The starting design is a 91-residue minibinder that lays its first strand alongside a strand of its target, a CBS domain-containing protein from Vibrio.

Target: SSDADEEAITLLNIASKSLPRLDPGEPLILANEYLKPDAINVVPVINKGECVGLVDKAQLNLHLTPAMGTEHETMKEASIWNKPVASMMNTQLTIMDAQALLTDVLPLLKESALSLPIVLVTDNRYKGLVTETDITHYLLKRLKL

Starting design: MSIRIGRASLRGRPDVELLAERELRSARGRPIVLPVYRRRGSDELTIDIVFREREGRPPGDEDAAVPPPSPEELEEALAEARELVAVLRRR

Structure prediction before any mutation:
């Protein structure tokens, strides 16, 4: 590809746009179901078209396992699984315009000035999520390995 | 603290409250505006990091790409944002 093609790539072009979505009031058991596929490590929580939080697979597992530190127990209690995702979702978001250019953002990520995942918006409406997996897939594709 | 970078703005929305706004210039002199909002009924703070292109814009400037921040400019903005949020939280 040419340098001009590389400059035209937006965050939206490489983003995960079809992740399952949660409403803030939906239960943790549903979040867990959406996160079961190995390829999905984070799902957005959407309220009125805006992303209000993220549910990360690792964080969800830590939230659900207070007994695992002493004895292995995979039991789910109905009260834990029925809690809304809003009660534990990550609300500290990094939000960028969906049309931001990848070439402008990669240096910020490389220098740790900005962290993943990045929530993409147009006019404050959720458009997708850029994850570590999205960045890795793009870079591997570019390297043709 | 949520960090917003881009053209979308929370200014004027009925569901957020503007708590503070700080202006600074990057080391290269580029204006940076840092409004801090709180969603009504919440303790969560959101900061917009708004990079201005320059003074005296040409016609149609809103259609042109805003130059991206350098990592140093973003780090300057984030440092100021963290201090501002810390001040607001001590109240």
């Amino acid at each position: 590809s040419s340098d001009a093609d590389e400059e035209a790539i937006t965050l939206l072009n490489i983003a995960s746009k079809s992740l399952p979505r949660l409403d803030p009031g939906e239960p943790l058991i549903l979040a867990n179901e959406y996160l079961k596929p190995d390829a999905i490590n984070v799902v957005p929580v959407i309220n009125k078209g805006e992303c209000v939080g993220l549910v990360d697979k690792a964080q969800l597992n830590l939230h659900l396992t207070p007994a695992m530190g002493t004895e292995h127990e995979t039991m789910k209690e109905a009260s834990i699984w029925n809690k809304p995702v809003a009660s534990m979702m990550n609300t500290q978001l990094t939000i960028m315009d969906a049309q931001a250019l990848l070439t402008d953002v990669l240096p910020l990520l490389k220098e740790s000035a900005l962290s993943l995942p990045i929530v993409l918006v147009t006019d404050n409406r959720y458009k997708g999520l850029v994850t570590e997996t999205d960045i890795t897939h793009y870079l591997l594709k570019r390297l043709k390995l | 603290m949520s960090i917003r970078i881009g053209r979308a703005s929370l200014r004027g929305r009925p569901d957020v409250e503007l708590l503070a706004e700080r202006e600074l210039r990057s080391a290269r002199g580029r204006p940076i505006v840092l409004p801090v909002y709180r969603r009504r009924g919440s303790d969560e703070l959101t900061i917009d990091i708004v990079f201005r292109e320059r003074e005296g814009r040409p016609p149609g400037d809103e259609d042109a790409a805003v130059p991206p921040p350098s990592p140093e400019e973003l780090e300057e903005a984030l440092a100021e944002a963290r201090e501002l949020v810390a001040v607001l939280r001590r109240r």

The binder's Ile3 and Ile5 form backbone hydrogen bonds with the target's Leu93, Ile95 and Asp97. Its first helix rests against the target's Leu108, Ala113 and Leu114, and two arginines pair with the target's Glu50.

All structures and outcomes here come from computer prediction rather than measurement. Each design edits the template, meaning the best binder so far.

## Design 1

The edits are isoleucine 5 to valine, aspartate 48 to asparagine and proline 71 to alanine. Ile5 packs against the target's Met96, Pro71 meets the target's Pro107, Leu108 and Glu111, and Asp48 has no steady partner. The design ranks far lower. No reliable complex emerges, and the edits cannot be judged separately.

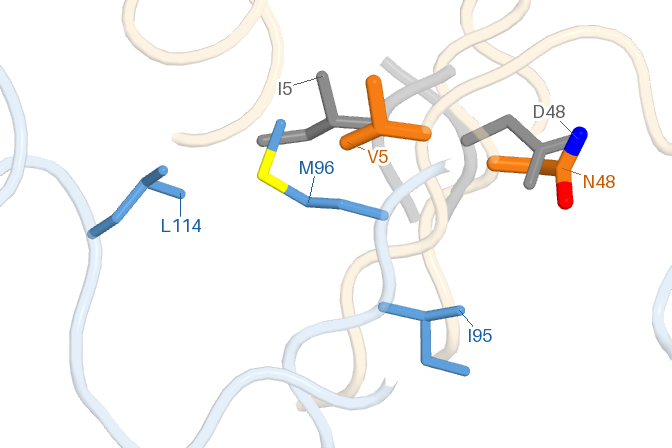
Isoleucine 5 to valine and aspartate 48 to asparagine with the target's Ile95, Met96 and Leu114; old side chains are gray, new ones orange and target residues blue. The close-ups each come from a single predicted structure, whose polar contacts are dashed; the text goes by what most predictions agree on, which may be fewer bonds.

## Design 2

Isoleucine 5 to valine and proline 71 to alanine return, now with proline 35 to glutamate. Pro35 makes no steady target contact. This design is expected to be a much stronger binder, and all three edits enter the template.

Val5 keeps its predecessor's contacts, Ala71 packs and hydrogen-bonds with the target's Asp104, and Glu35 finds no partner. The helix seems to resettle: Leu74 gains the target's Met96 and Leu78 the target's Leu114, although Arg39 loses its salt bridge. The contrast with design 1 implicates position 35, 48 or both, perhaps through the binder's fold.

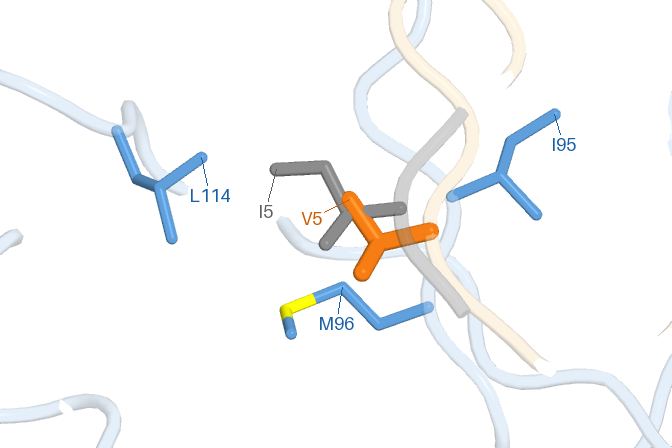
Isoleucine 5 to valine beside the target's Ile95, Met96 and Leu114.

## Design 3

Arginine 4 to lysine changes a residue that lies against the target's Ile95 and hydrogen-bonds to the target's Asn124. The result ranks far lower, with no dependable docking. Charge alone is apparently insufficient; arginine's reach and flat, hydrogen-bonding tip may matter.

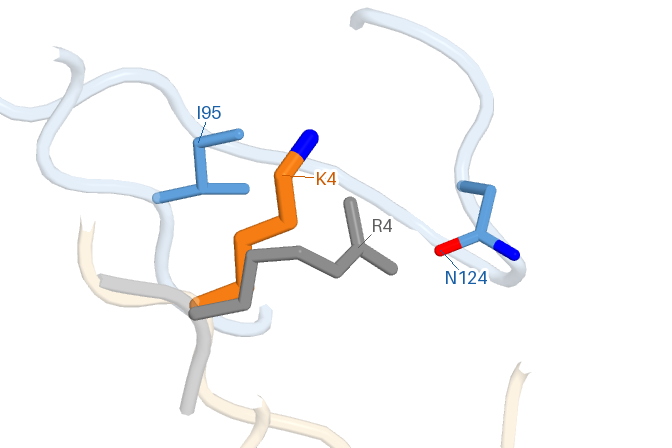
Arginine 4 to lysine, overlaid on the template's pose, with the target's Ile95 and Asn124.

## Design 4

Valine 36 to isoleucine enlarges a third-strand residue with no steady target contact. The design ranks higher and becomes the template.

Ile36 also stays clear of the target, but Ile3, Ala8 and Phe51 now pack against the target's Leu114, Asp123 and Asp97 respectively, while Ser2 loses some packing. The added carbon may adjust the binder's interior and reposition its binding face.

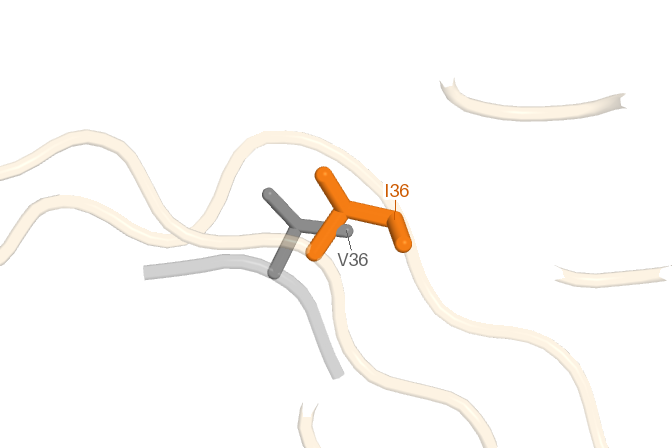
Valine 36 to isoleucine, with no target residue near enough to draw.

## Design 5

Next comes phenylalanine 51 to histidine, where the old ring rests on the target's Asp97. A much weaker binder is expected. His51 has no steady contact, and Ala8, Pro68 and Leu74 each lose one, suggesting that the larger, nonpolar ring supports the surrounding interface.

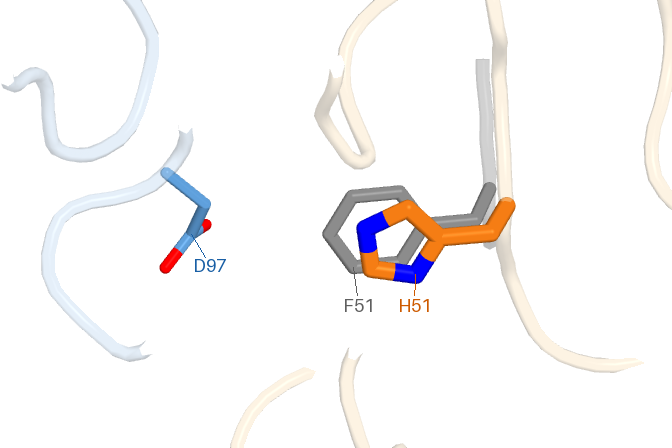
Phenylalanine 51 to histidine near the target's Asp97.

## Design 6

Arginine 13 to phenylalanine replaces a loop residue salt-bridged to the target's Glu50. This ranks far below the template. Phe13 finds no partner, Arg7 and Phe51 lose the target's Asp97, and Ala8 loses the target's Asp123. The charge pair probably anchors the loop.

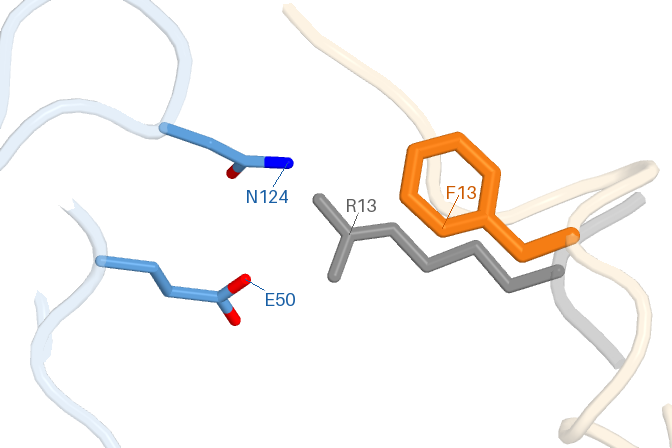
Arginine 13 to phenylalanine with the target's Glu50 and Asn124.

## Design 7

The edit is serine 2 to glutamate. Ser2 hydrogen-bonds to the target's backbone at Thr91 and Leu93. The design is expected to be a weaker binder. Glu2 packs against the target's Leu93 and Ile95 and makes a backbone hydrogen bond to the target's Gln92, but it cannot donate side-chain hydrogen bonds as serine does, which likely explains the drop.

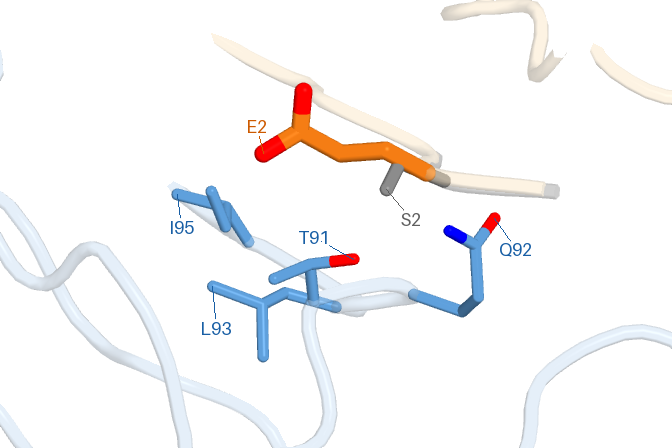
Serine 2 to glutamate along the target's Thr91, Gln92, Leu93 and Ile95.

## Design 8

This combines isoleucine 3 to leucine, serine 70 to glycine and leucine 74 to phenylalanine. Ile3 packs against the target's Leu114, Ser70 grazes the target's Asp104, and Leu74 meets the target's Met96 and Leu108. It ranks far lower, and its placement is uncertain. Reshaped hydrophobic packing or a looser loop could be responsible.

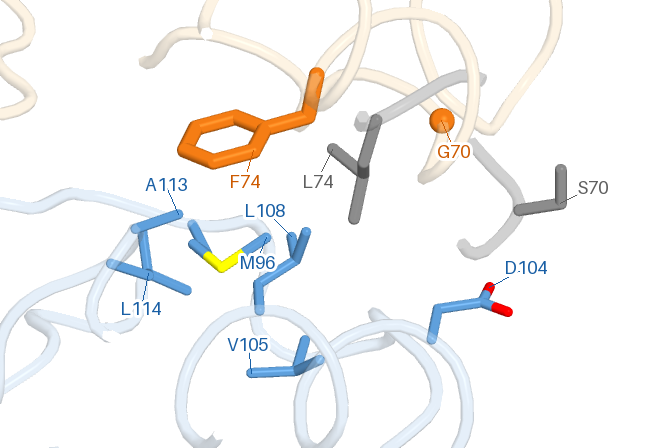
Leucine 74 to phenylalanine and serine 70 to glycine near the target's Met96, Asp104, Leu108 and Leu114.

## Design 9

Here the edits are arginine 4 to asparagine, arginine 7 to glutamate and arginine 82 to glutamine. These arginines contact the target at Ile95 and Asn124, at Asp97, and at the Ala113 backbone, respectively. The ranking falls steeply, and no trustworthy pose results. Glu7 might repel its predecessor's acidic partner, but any of the edits could contribute.

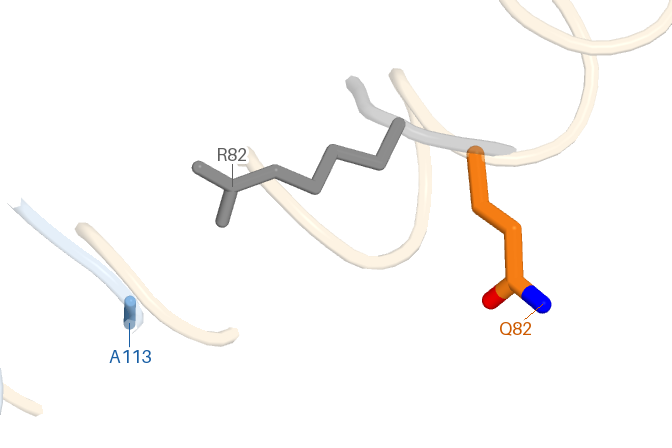
Arginine 82 to glutamine, overlaid on the template's pose, with the target's Ala113.

## Design 10

Serine 2 to asparagine joins arginine 7 to lysine and arginine 82 to lysine. The old residues engage the target's Thr91 and Leu93, Asp97, and Ala113, respectively. This is expected to be a far weaker binder. Asn2 keeps serine's hydrogen bonds, while both lysines only brush their partners. That points toward the shorter lysines, though no edit is isolated.

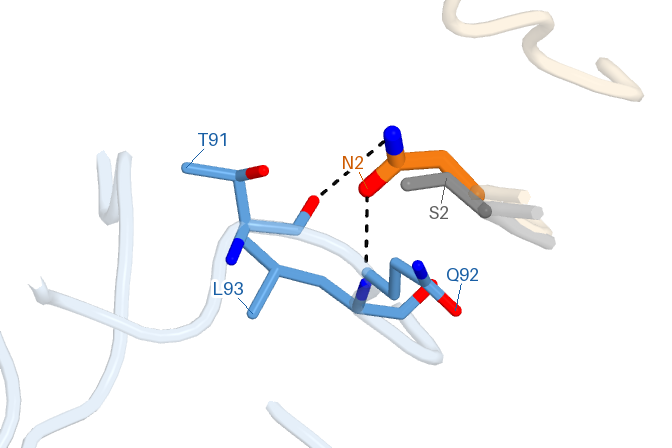
Serine 2 to asparagine beside the target's Thr91, Gln92 and Leu93.

## Design 11

The edits are arginine 4 to serine, proline 69 to phenylalanine and arginine 82 to glutamine. Arg4 contacts the target's Ile95 and Asn124, Pro69 skims the target's Asp104, and Arg82 bonds to the target's Ala113. The design ranks far lower and has no convincing bound position. Given design 3, losing Arg4 could suffice.

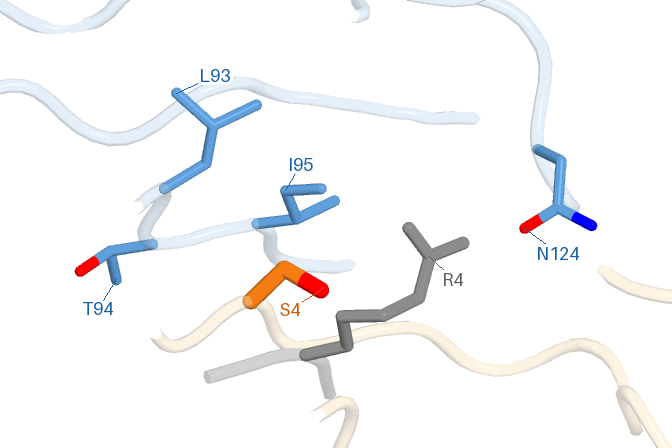
Arginine 4 to serine, overlaid on the template's pose, with the target's Ile95 and Asn124.

## Design 12

Arginine 13 to asparagine puts a short polar residue in place of the one paired with the target's Glu50. Again the ranking is far lower. Asn13 makes no steady contact, and Ala8 and Phe51 lose their packing, as in design 6. Both results suggest a need for a long, positive side chain.

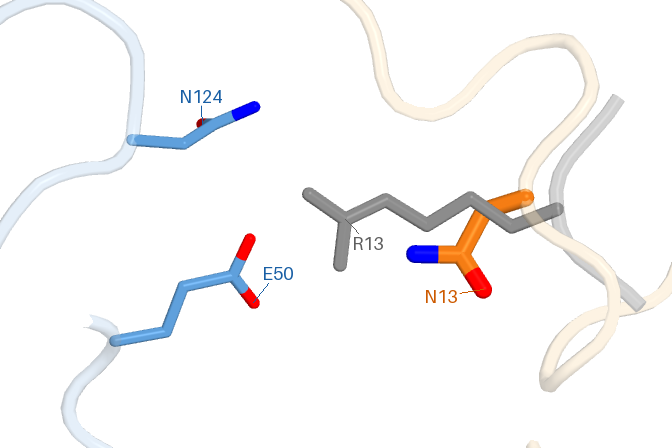
Arginine 13 to asparagine with the target's Glu50 and Asn124.

## Design 13

Proline 69 to histidine alters a loop residue in only glancing contact with the target's Asp104. The expectation is a much weaker binder. His69 does pack against that aspartate, but Phe51, Pro68 and Leu74 each lose a contact. Proline's rigidity may position the loop and the following helix.

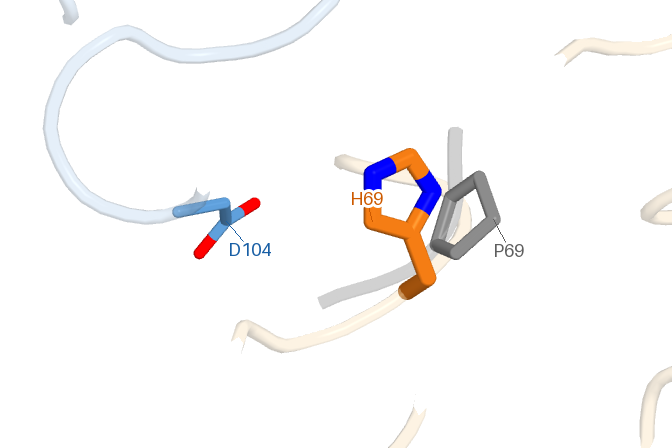
Proline 69 to histidine beside the target's Asp104.

## Design 14

Isoleucine 3 to valine trims a strand-pairing residue that packs against the target's Leu114. It ranks lower. Val3 keeps the backbone hydrogen bonds but appears too short to reach that leucine, and Ala8 loses its packing too.

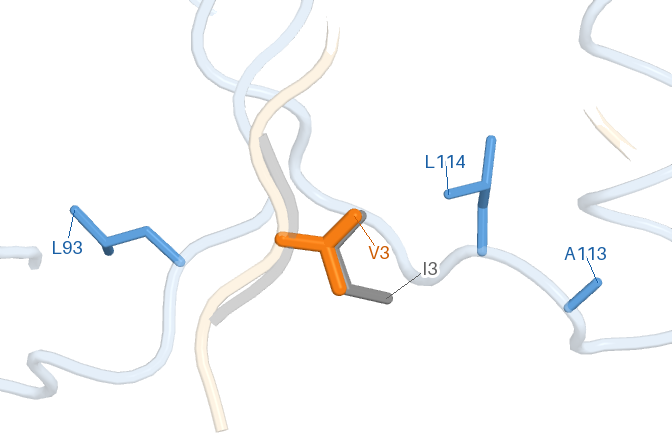
Isoleucine 3 to valine with the target's Leu93, Ala113 and Leu114.

## Design 15

Leucine 74 to isoleucine moves the branch point of a side chain touching the target's Met96 and Leu108. A weaker binder is expected. Ile74 keeps only the leucine contact, and Phe51 loses the target's Asp97. Branching nearer the backbone probably makes both partners harder to reach at once.

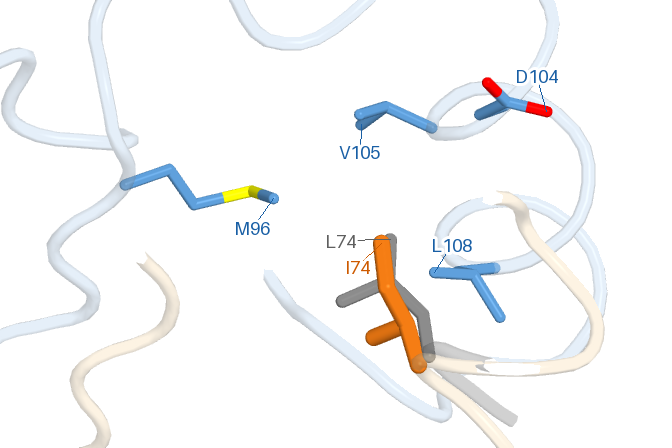
Leucine 74 to isoleucine among the target's Met96, Asp104, Val105 and Leu108.

## Design 16

Glycine 6 to tyrosine adds a ring where the first strand just grazes the target's Asp97. This design ranks far lower, without a reliable complex. The site may lack room, or may need a backbone shape that glycine adopts easily.

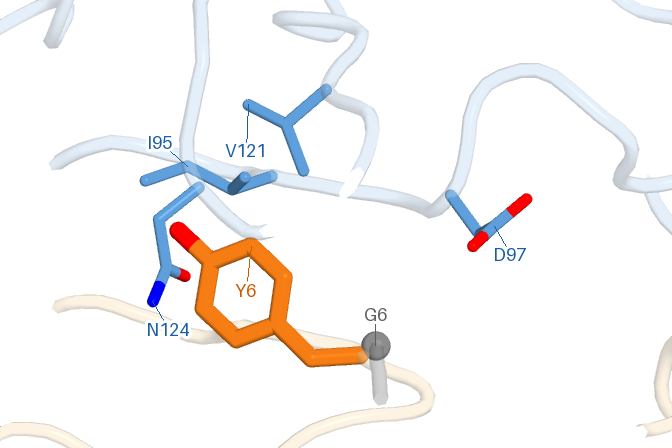
Glycine 6 to tyrosine near the target's Ile95, Asp97, Val121 and Asn124.

## Design 17

Glycine 6 to glutamine accompanies alanine 71 to lysine and leucine 78 to glutamine. The old residues lie by the target's Asp97, Asp104 and Leu114, respectively. It ranks far below the template, and its docking is unresolved. Crowding at either small residue or lost hydrophobic packing could be the cause.

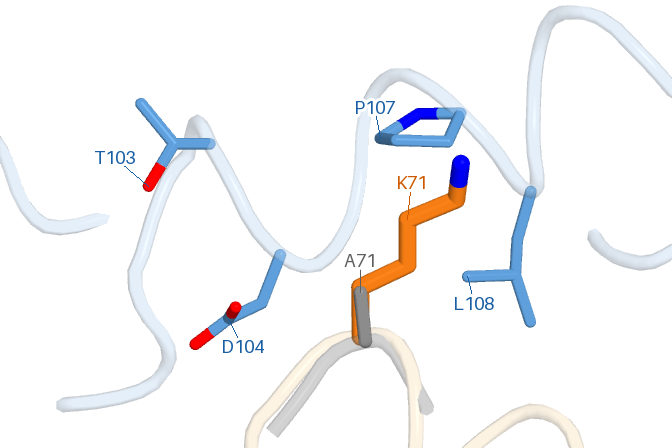
Alanine 71 to lysine, overlaid on the template's pose, with the target's Asp104, Pro107 and Leu108.

## The best design

Design 4 is best overall, ranking far above the start with a confidently predicted interface. It carries isoleucine 5 to valine, proline 35 to glutamate, valine 36 to isoleucine and proline 71 to alanine.

Final sequence: MSIRVGRASLRGRPDVELLAERELRSARGRPIVLEIYRRRGSDELTIDIVFREREGRPPGDEDAAVPPPSAEELEEALAEARELVAVLRRR

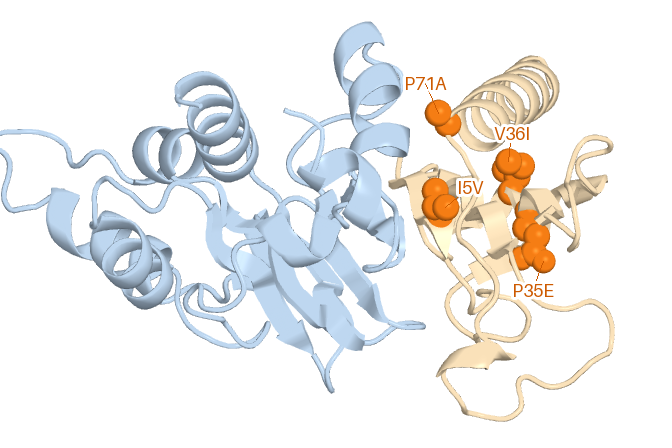
The final complex, with the target pale blue, the binder pale orange and side chains differing from the start as orange spheres.

## What this target wants

The predictions favor a binder strand paired with the target from Leu93 to Asp97, with a hydrogen-bond donor at position 2, isoleucine at 3, arginine at 4, a branched hydrophobic residue at 5 and glycine at 6. They also favor Arg13 opposite the target's Glu50, Phe51 against the target's Asp97, Pro69 before the helix, and Leu74 spanning the target's Met96 and Leu108. Support for Arg7, Ala71, Leu78 and Arg82 is less direct, because they change only in groups.

The models argue against swapping interface arginines for lysine, adding bulk at position 6, and shortening or reshaping the side chains at 3 and 74. Supporting positions also count: Ile36 improves the predicted binding without any steady target contact.